The target was a DNA-binding protein from Archaea.

Target sequence: MSEMTEEGEEGNASAYEKALEEARKERIAELQRRETLKQLLEPAAYERLANIRAASPQTYQQLASLVIYLYQNGQLRGKLSEEALQQLIGKIVSNRRETKITRISK

Starting binder sequence: SDPDEAELSLLGLLAPALPVMAENASPESLERMVEKAIRSLDRIIEEDPELREEAARYKREMEEFLEKVRASQ

Backbone model:
């Protein structure tokens, strides 16, 4: 009994439940974000974004955040075309390489 | 994790995206957004020493964009 005592279980369970709640909130927010993106993108652009989500979650997160930011700041006059989305993808990929390589830390 | 890091990461994506947006938004609206973004970068430069150099780089990129837009008249 003494060698197998697990006294930290209650504290771990509370942390676990907090992590589950945060994951649920993030899932709900992601579903809401996808609905918003569907309204902001032309059908072909939305389809391309969905393919990116499956293939490169990092690129998806960055692109989705950027599109929402542009919308919130009044920069989308209509639905974003597939061509414009493709250009943004190119900028994100180029920027990620530069940002990740530049490690100017003191 | 840090709100300033998250905001800075987003603004780092915005700076290179601006030429694409010039084809999709009015110049006045785009300038207003960029000026707002520069104010956010100035706050980060002042308040967050660890992010200051990166924020200054993005600020320069945005200022260069504004100069090009204004000069292209």
């Amino acid at each position: 009994m003494s060698e197998m005592t697990e006294e930290g279980e209650e504290g771990n369970a509370s942390a676990y439940e907090k992590a589950l709640e945060e994951a649920r909130k993030e899932r709900i927010a992601e579903l809401q974000r996808r609905e918003t993106l569907k309204q902001l993108l032309e059908p072909a652009a939305y389809e391309r974004l969905a393919n990116i989500r499956a293939a490169s979650p990092q690129t998806y997160q960055q692109l989705a955040s950027l599109v929402i930011y542009l919308y919130q700041n009044g920069q989308l006059r209509g639905k974003l075309s597939e061509e414009a989305l493709q250009q943004l993808i190119g900028k994100i990929v180029s920027n990620r390489r530069e940002t990740k390589i530049t490690r100017i830390s003191k | 994790s840090d709100p300033d890091e998250a905001e800075l990461s987003l603004l780092g994506l915005l700076a290179p995206a601006l030429p694409v947006m010039a084809e999709n938004a009015s110049p006045e609206s785009l300038e207003r957004m960029v000026e707002k973004a520069i104010r956010s970068l100035d706050r980060i430069i002042e308040e967050d020493p660890e992010l200051r150099e990166e924020a200054a780089r993005y600020k320069r990129e945005m200022e260069e964009f504004l100069e090009k837009v204004r000069a292209s008249q």

All structures and binding effects were computational predictions, not experimental measurements.

The replacement L14T was predicted to destabilize the complex. In the binder's first helix, L14 had rested against target L66 and Y69. Threonine reached only Y69, and binder M33 lost its contact with that ring, suggesting that a short, polar side chain left this hydrophobic patch underfilled.

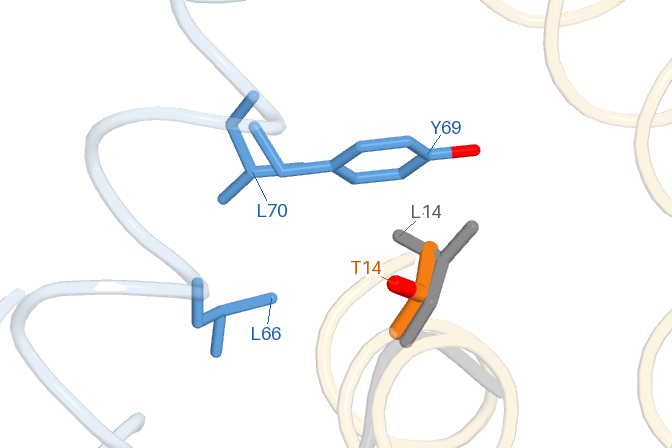
L14T beside target L66, Y69 and L70, with the old side chain in gray, the new one in orange and target residues in blue. Here and below, any dashes link polar atoms that lie close in one sampled model; the discussion ignores those that don't recur across predictions.

For the M33Q/E53D mutant, predicted binding fell below that of the template, the best design so far. Second-helix M33 had lain against target Y69, L70, N73 and Q75; glutamine kept all but L70. Binder L14 lost Y69, although the backbone of binder L30 gained a hydrogen bond to Q75. Third-helix position 53 stayed off the interface, making lost hydrophobic packing the likelier, though unisolated, cause.

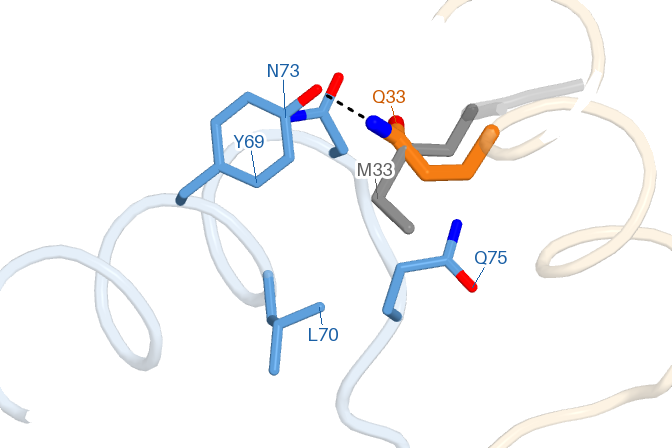
M33Q with target Y69, L70, N73 and Q75.

Predicted engagement of the target by the N24G mutant was essentially unchanged. At the end of the first helix, asparagine had only grazed target Q75 and R77. Glycine formed a backbone hydrogen bond to R77, but the template was retained.

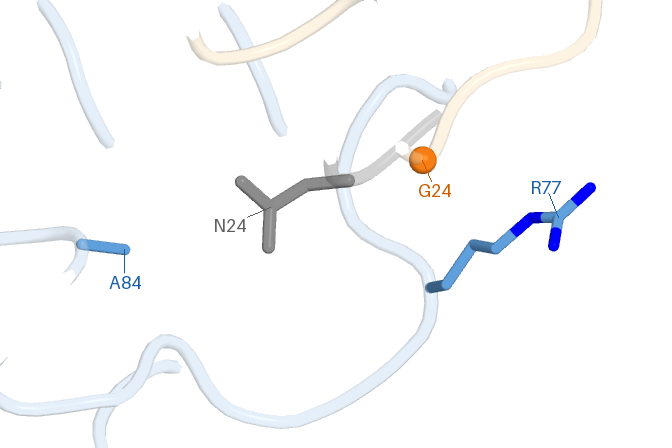
N24G with target R77 and A84.

Together, P16A and M21V stabilized the modelled complex, and this mutant became the template. Both first-helix positions kept their partners, 16 meeting target K91 and 21 meeting L70 and Q75, so the contacts did not explain the gain. Alanine may have suited the helix better than proline, but neither replacement was tested alone.

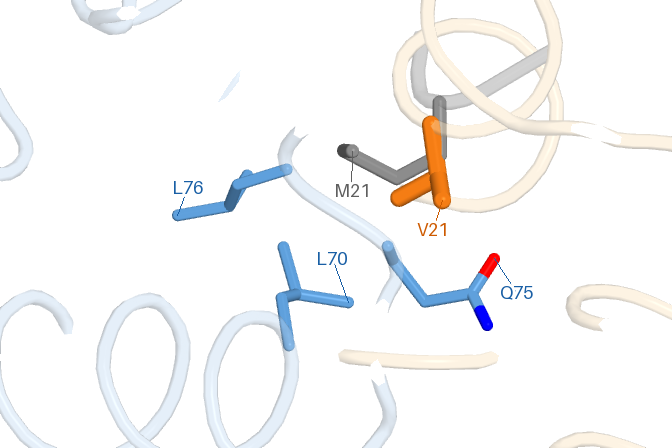
M21V with target L70, Q75 and L76.

With L14R, the result was a large loss of predicted binding. Leucine had covered target L66 and Y69, whereas the arginine mutant could not be placed reliably on the target. A positive charge was probably hard to accommodate on this hydrophobic surface.

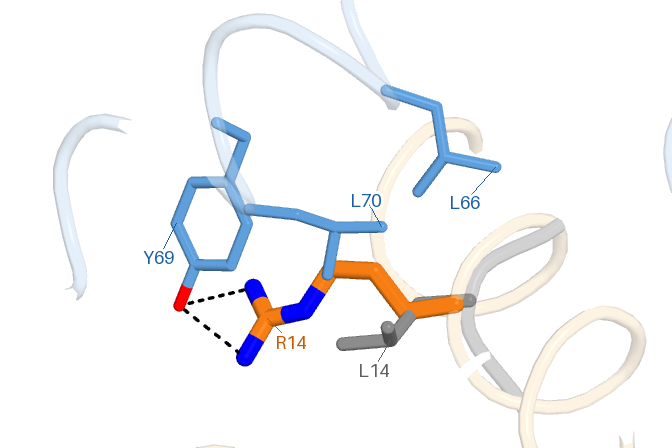
L14R with target L66, Y69 and L70.

Modelled engagement waned sharply in the A17Q mutant. The first-helix alanine had only brushed target L66, L88 and K91. Glutamine pressed against all three and hydrogen-bonded to the L88 backbone, while binder L10 lost its contact with L66. The added contacts may have come at the expense of the helix's fit elsewhere.

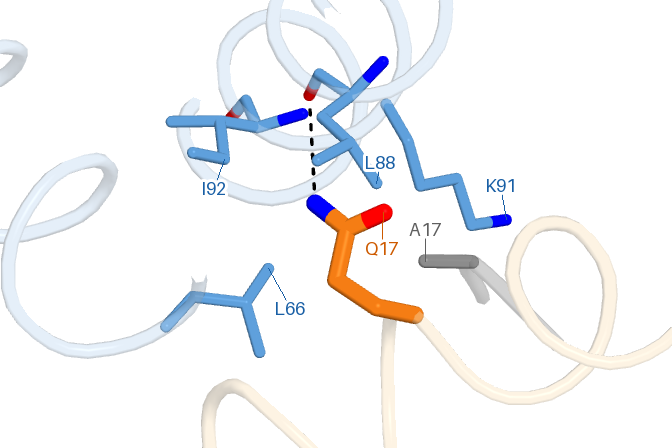
A17Q with target L66, L88, K91 and I92.

A17E left the predicted stability of the complex about the same. Glutamate also lay closely against target L66, L88 and K91, but binder L10 kept L66 and binder L13 gained it. Size alone therefore could not explain the glutamine result; a negative charge near K91 may have offset the cost of a larger residue.

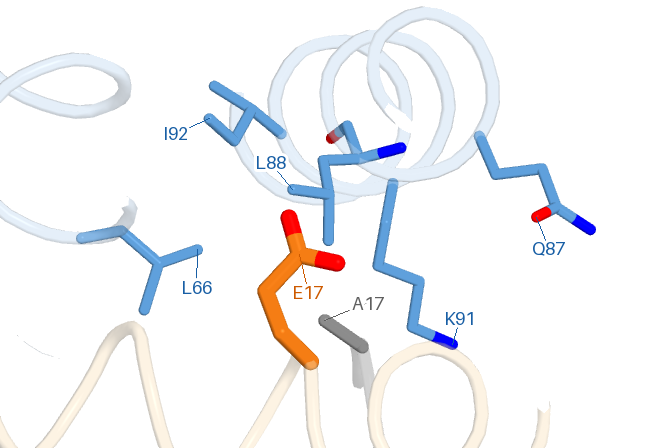
A17E with target L66, Q87, L88, K91 and I92.

The L10R/L13Q mutant showed a large loss in computed binding relative to the template. In the first helix, L10 had covered target S65, L66 and Y69, and L13 had met Q62, I92 and N95. Arginine merely skimmed Y69, and glutamine retained only I92. Both sites gave up hydrophobic contact, and their contributions could not be separated.

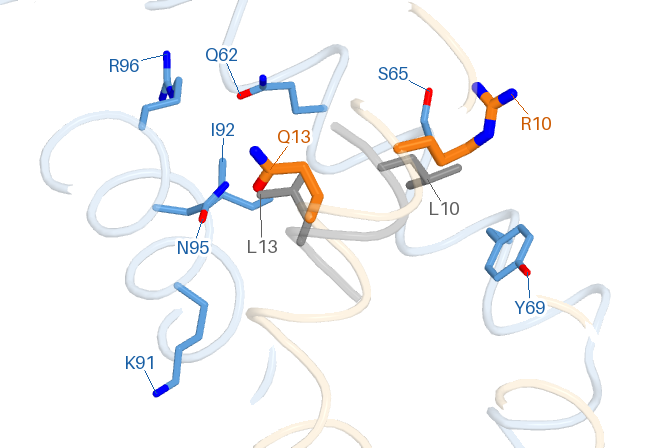
L10R and L13Q with target Q62, S65, Y69, I92 and N95.

Predicted engagement persisted at about the template's level with V20A. The first-helix valine had sat against target Q87 and L88, which alanine hardly reached. That packing apparently contributed little.

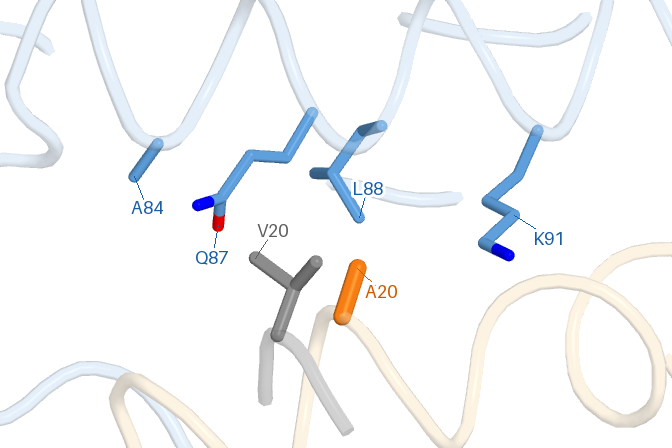
V20A with target A84, Q87, L88 and K91.

A16L had no appreciable effect on the stability of the modelled complex. Leucine kept alanine's contact with target K91 and extended to N95. The site seemed to have room for bulk, but these polar neighbours perhaps offered little reward for a hydrophobic group.

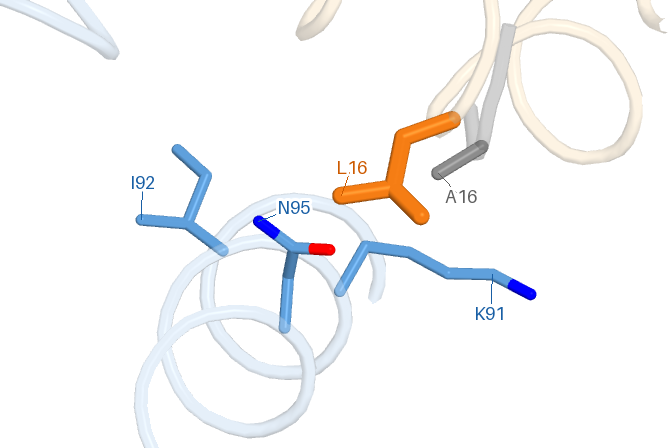
A16L with target K91, I92 and N95.

For L13F, predicted binding was on a par with the template. Phenylalanine met the same target residues as leucine, Q62, I92 and N95, suggesting that this partly polar site accepted a ring without profiting from it.

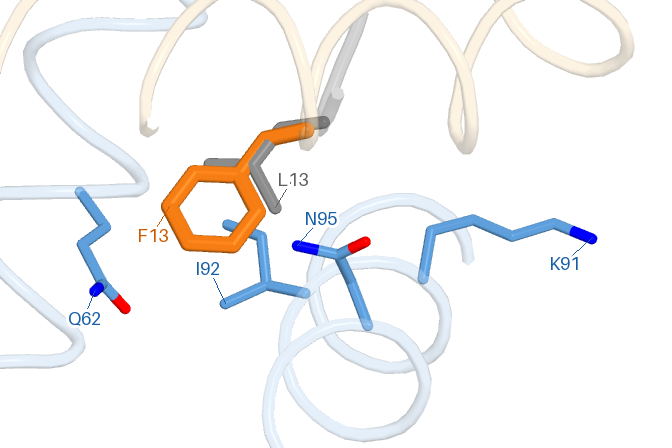
L13F with target Q62, K91, I92 and N95.

Computed engagement by the L14Y/A37I mutant remained about the same. Tyrosine preserved leucine's contacts with target L66 and Y69, reached L70 and hydrogen-bonded to Q75. Second-helix position 37 still only grazed Y69. Elsewhere in the binder, L11 gained Y69, but L10 lost L66 and M33 lost L70, so gains and losses may have cancelled.

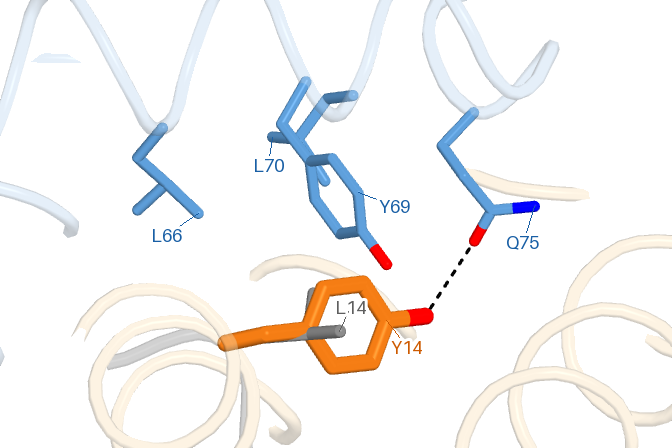
L14Y with target L66, Y69, L70 and Q75.

L10E was predicted to destabilize the complex severely. Leucine's contacts with target S65, L66 and Y69 vanished, and glutamate made no lasting ones in their place. This single replacement isolated the importance of position 10, where a charged group was probably a poor cover for the target's leucine and aromatic ring.

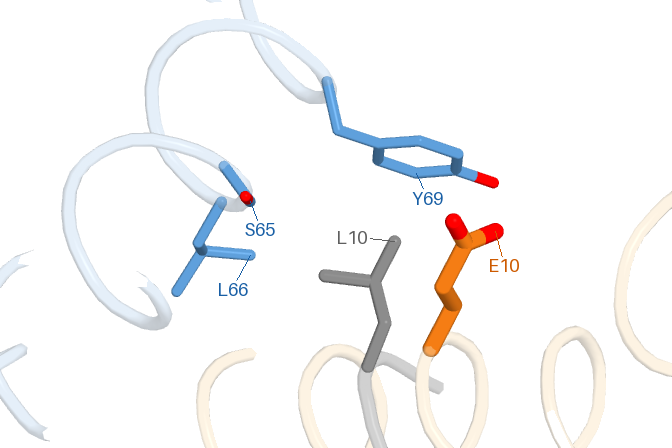
L10E with target S65, L66 and Y69.

The L10N/L11H mutant fell far below the template in predicted binding. Asparagine lost leucine's hold on target S65, L66 and Y69, and histidine lost the marginal contact of L11 with Y69. Binder L14 also released L66, V21 released Q75, and K36 lost its hydrogen bond to target N73. Despite the accompanying replacement, this agreed with position 10 acting as a hydrophobic anchor.

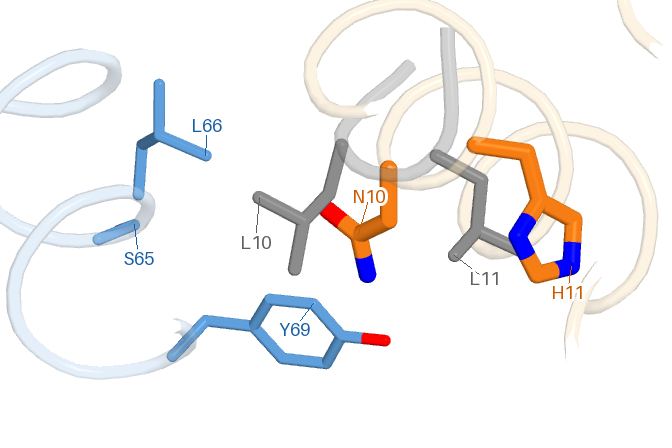
L10N and L11H with target S65, L66 and Y69.

Modelled engagement held steady in the A17V/A37I mutant. Valine fitted against target L66, L88 and K91, and isoleucine against Y69, where both alanines had made only glancing contact. Filling these spaces with branched hydrophobic residues brought no evident net benefit, and the template stood.

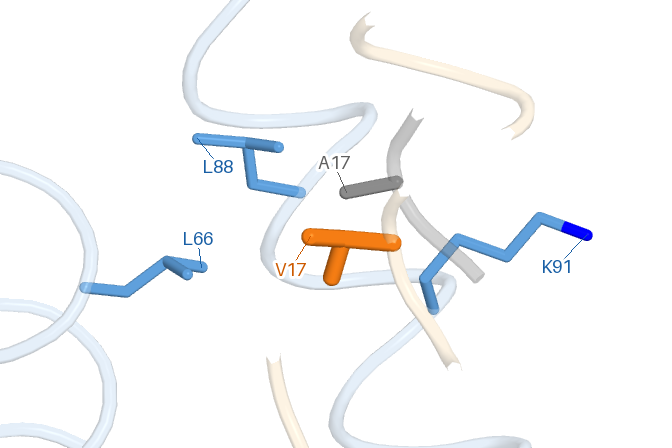
A17V with target L66, L88 and K91.

G12L destabilized the predicted complex. This first-helix position lay at the fringe of the interface, and leucine, like glycine, scarcely reached target N95. The contacts did not account for the loss.

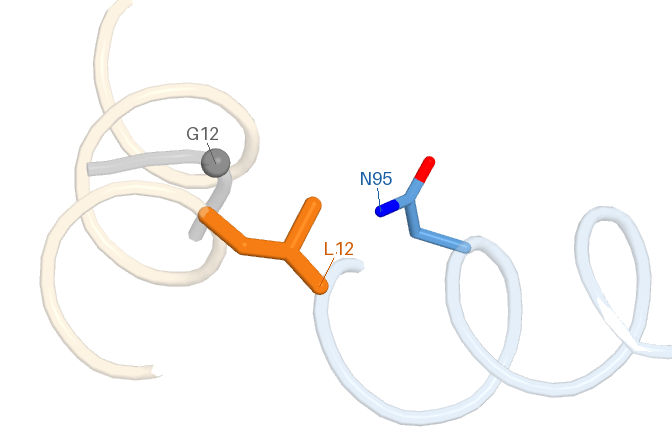
G12L with target N95.

N24G, now made on the template carrying A16 and V21, gave a gain in predicted binding and was carried forward. As before, faint contacts with target Q75 and R77 gave way to a backbone hydrogen bond to R77. Because that bond had also appeared in the earlier, neutral mutant, it could not alone explain the gain. Glycine's flexibility at the helix end may have helped only in the changed background.

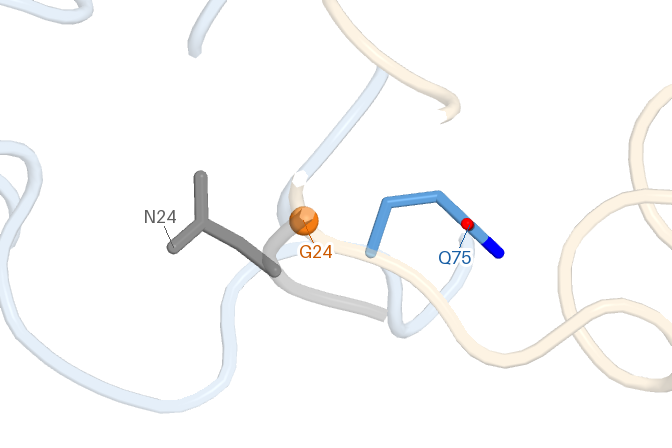
N24G with target Q75.

Predicted engagement waned in the L11A/V20I mutant. Alanine gave up the light contact of binder L11 with target Y69, while isoleucine met Q87, L88 and K91 just as valine had in this template. Either thinner cover of Y69 or crowding at position 20 could have been responsible.

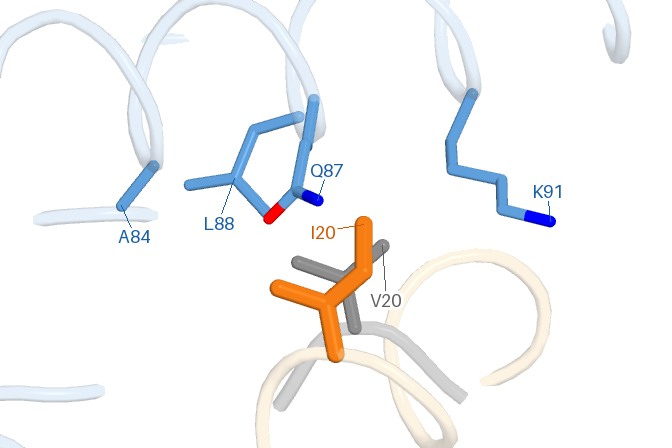
V20I with target A84, Q87, L88 and K91.

L13N stabilized the modelled complex, and this mutant became the template. Leucine had contacted target Q62 and I92; asparagine gave up Q62, kept I92 and hydrogen-bonded to N95. A short amide apparently suited this partly polar site. The longer glutamine had made no such bond, although it had been tested only alongside L10R.

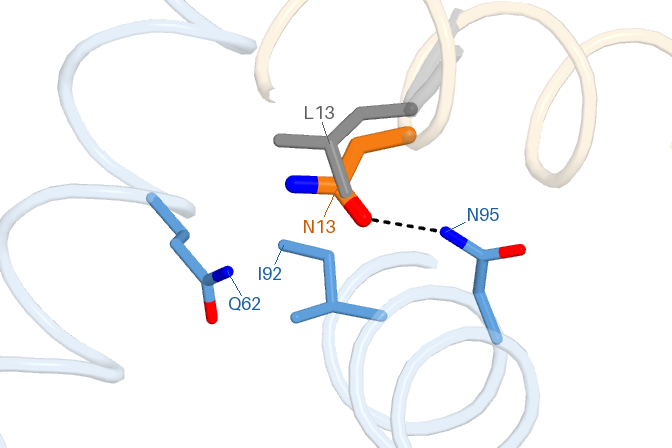
L13N with target Q62, I92 and N95.

The best design overall combined L13N, P16A, M21V and N24G. It was predicted to bind far better than the starting design, with a confidently modelled interface.

Final binder sequence: SDPDEAELSLLGNLAAALPVVAEGASPESLERMVEKAIRSLDRIIEEDPELREEAARYKREMEEFLEKVRASQ

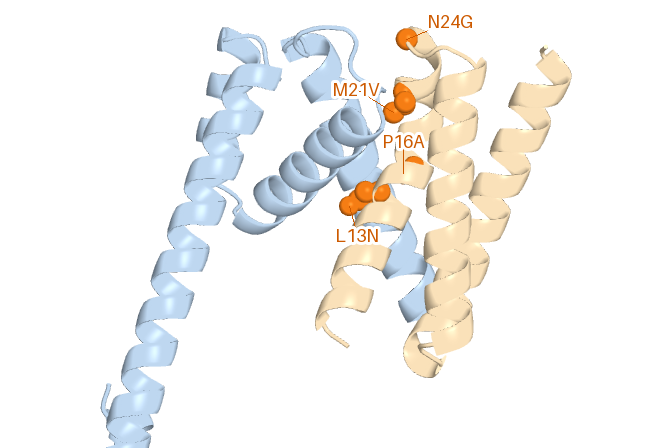
The whole final complex, with the target in pale blue, the binder in pale orange and side chains that differ from the start as orange spheres.

Taken together, the predictions favored hydrophobic cover of the target's L66, Y69 and L70, supplied by binder L10, L14, V21 and M33. Every mutant with a charged or polar residue at position 10 fared far worse. Position 14 appeared to need a large, mostly nonpolar side chain, since threonine and arginine were disfavored while tyrosine was tolerated alongside A37I. Methionine seemed preferable to glutamine at 33, though that comparison included a second replacement.

Around this patch, the favored design made hydrogen bonds from binder N13 to target N95, S29 to Q75 and K36 to N73, although positions 29 and 36 were never varied. The predictions also preferred alanine at 16 paired with valine at 21 and, in that background, glycine at 24, whose bond to target R77 was not evident in the final model. Position 20 tolerated alanine as well as valine, and extra bulk at 16, 17 or 37 brought no predicted gain. Glutamine at 17 and leucine at 12 were best avoided, and additional contacts were not in themselves a sign of better predicted binding.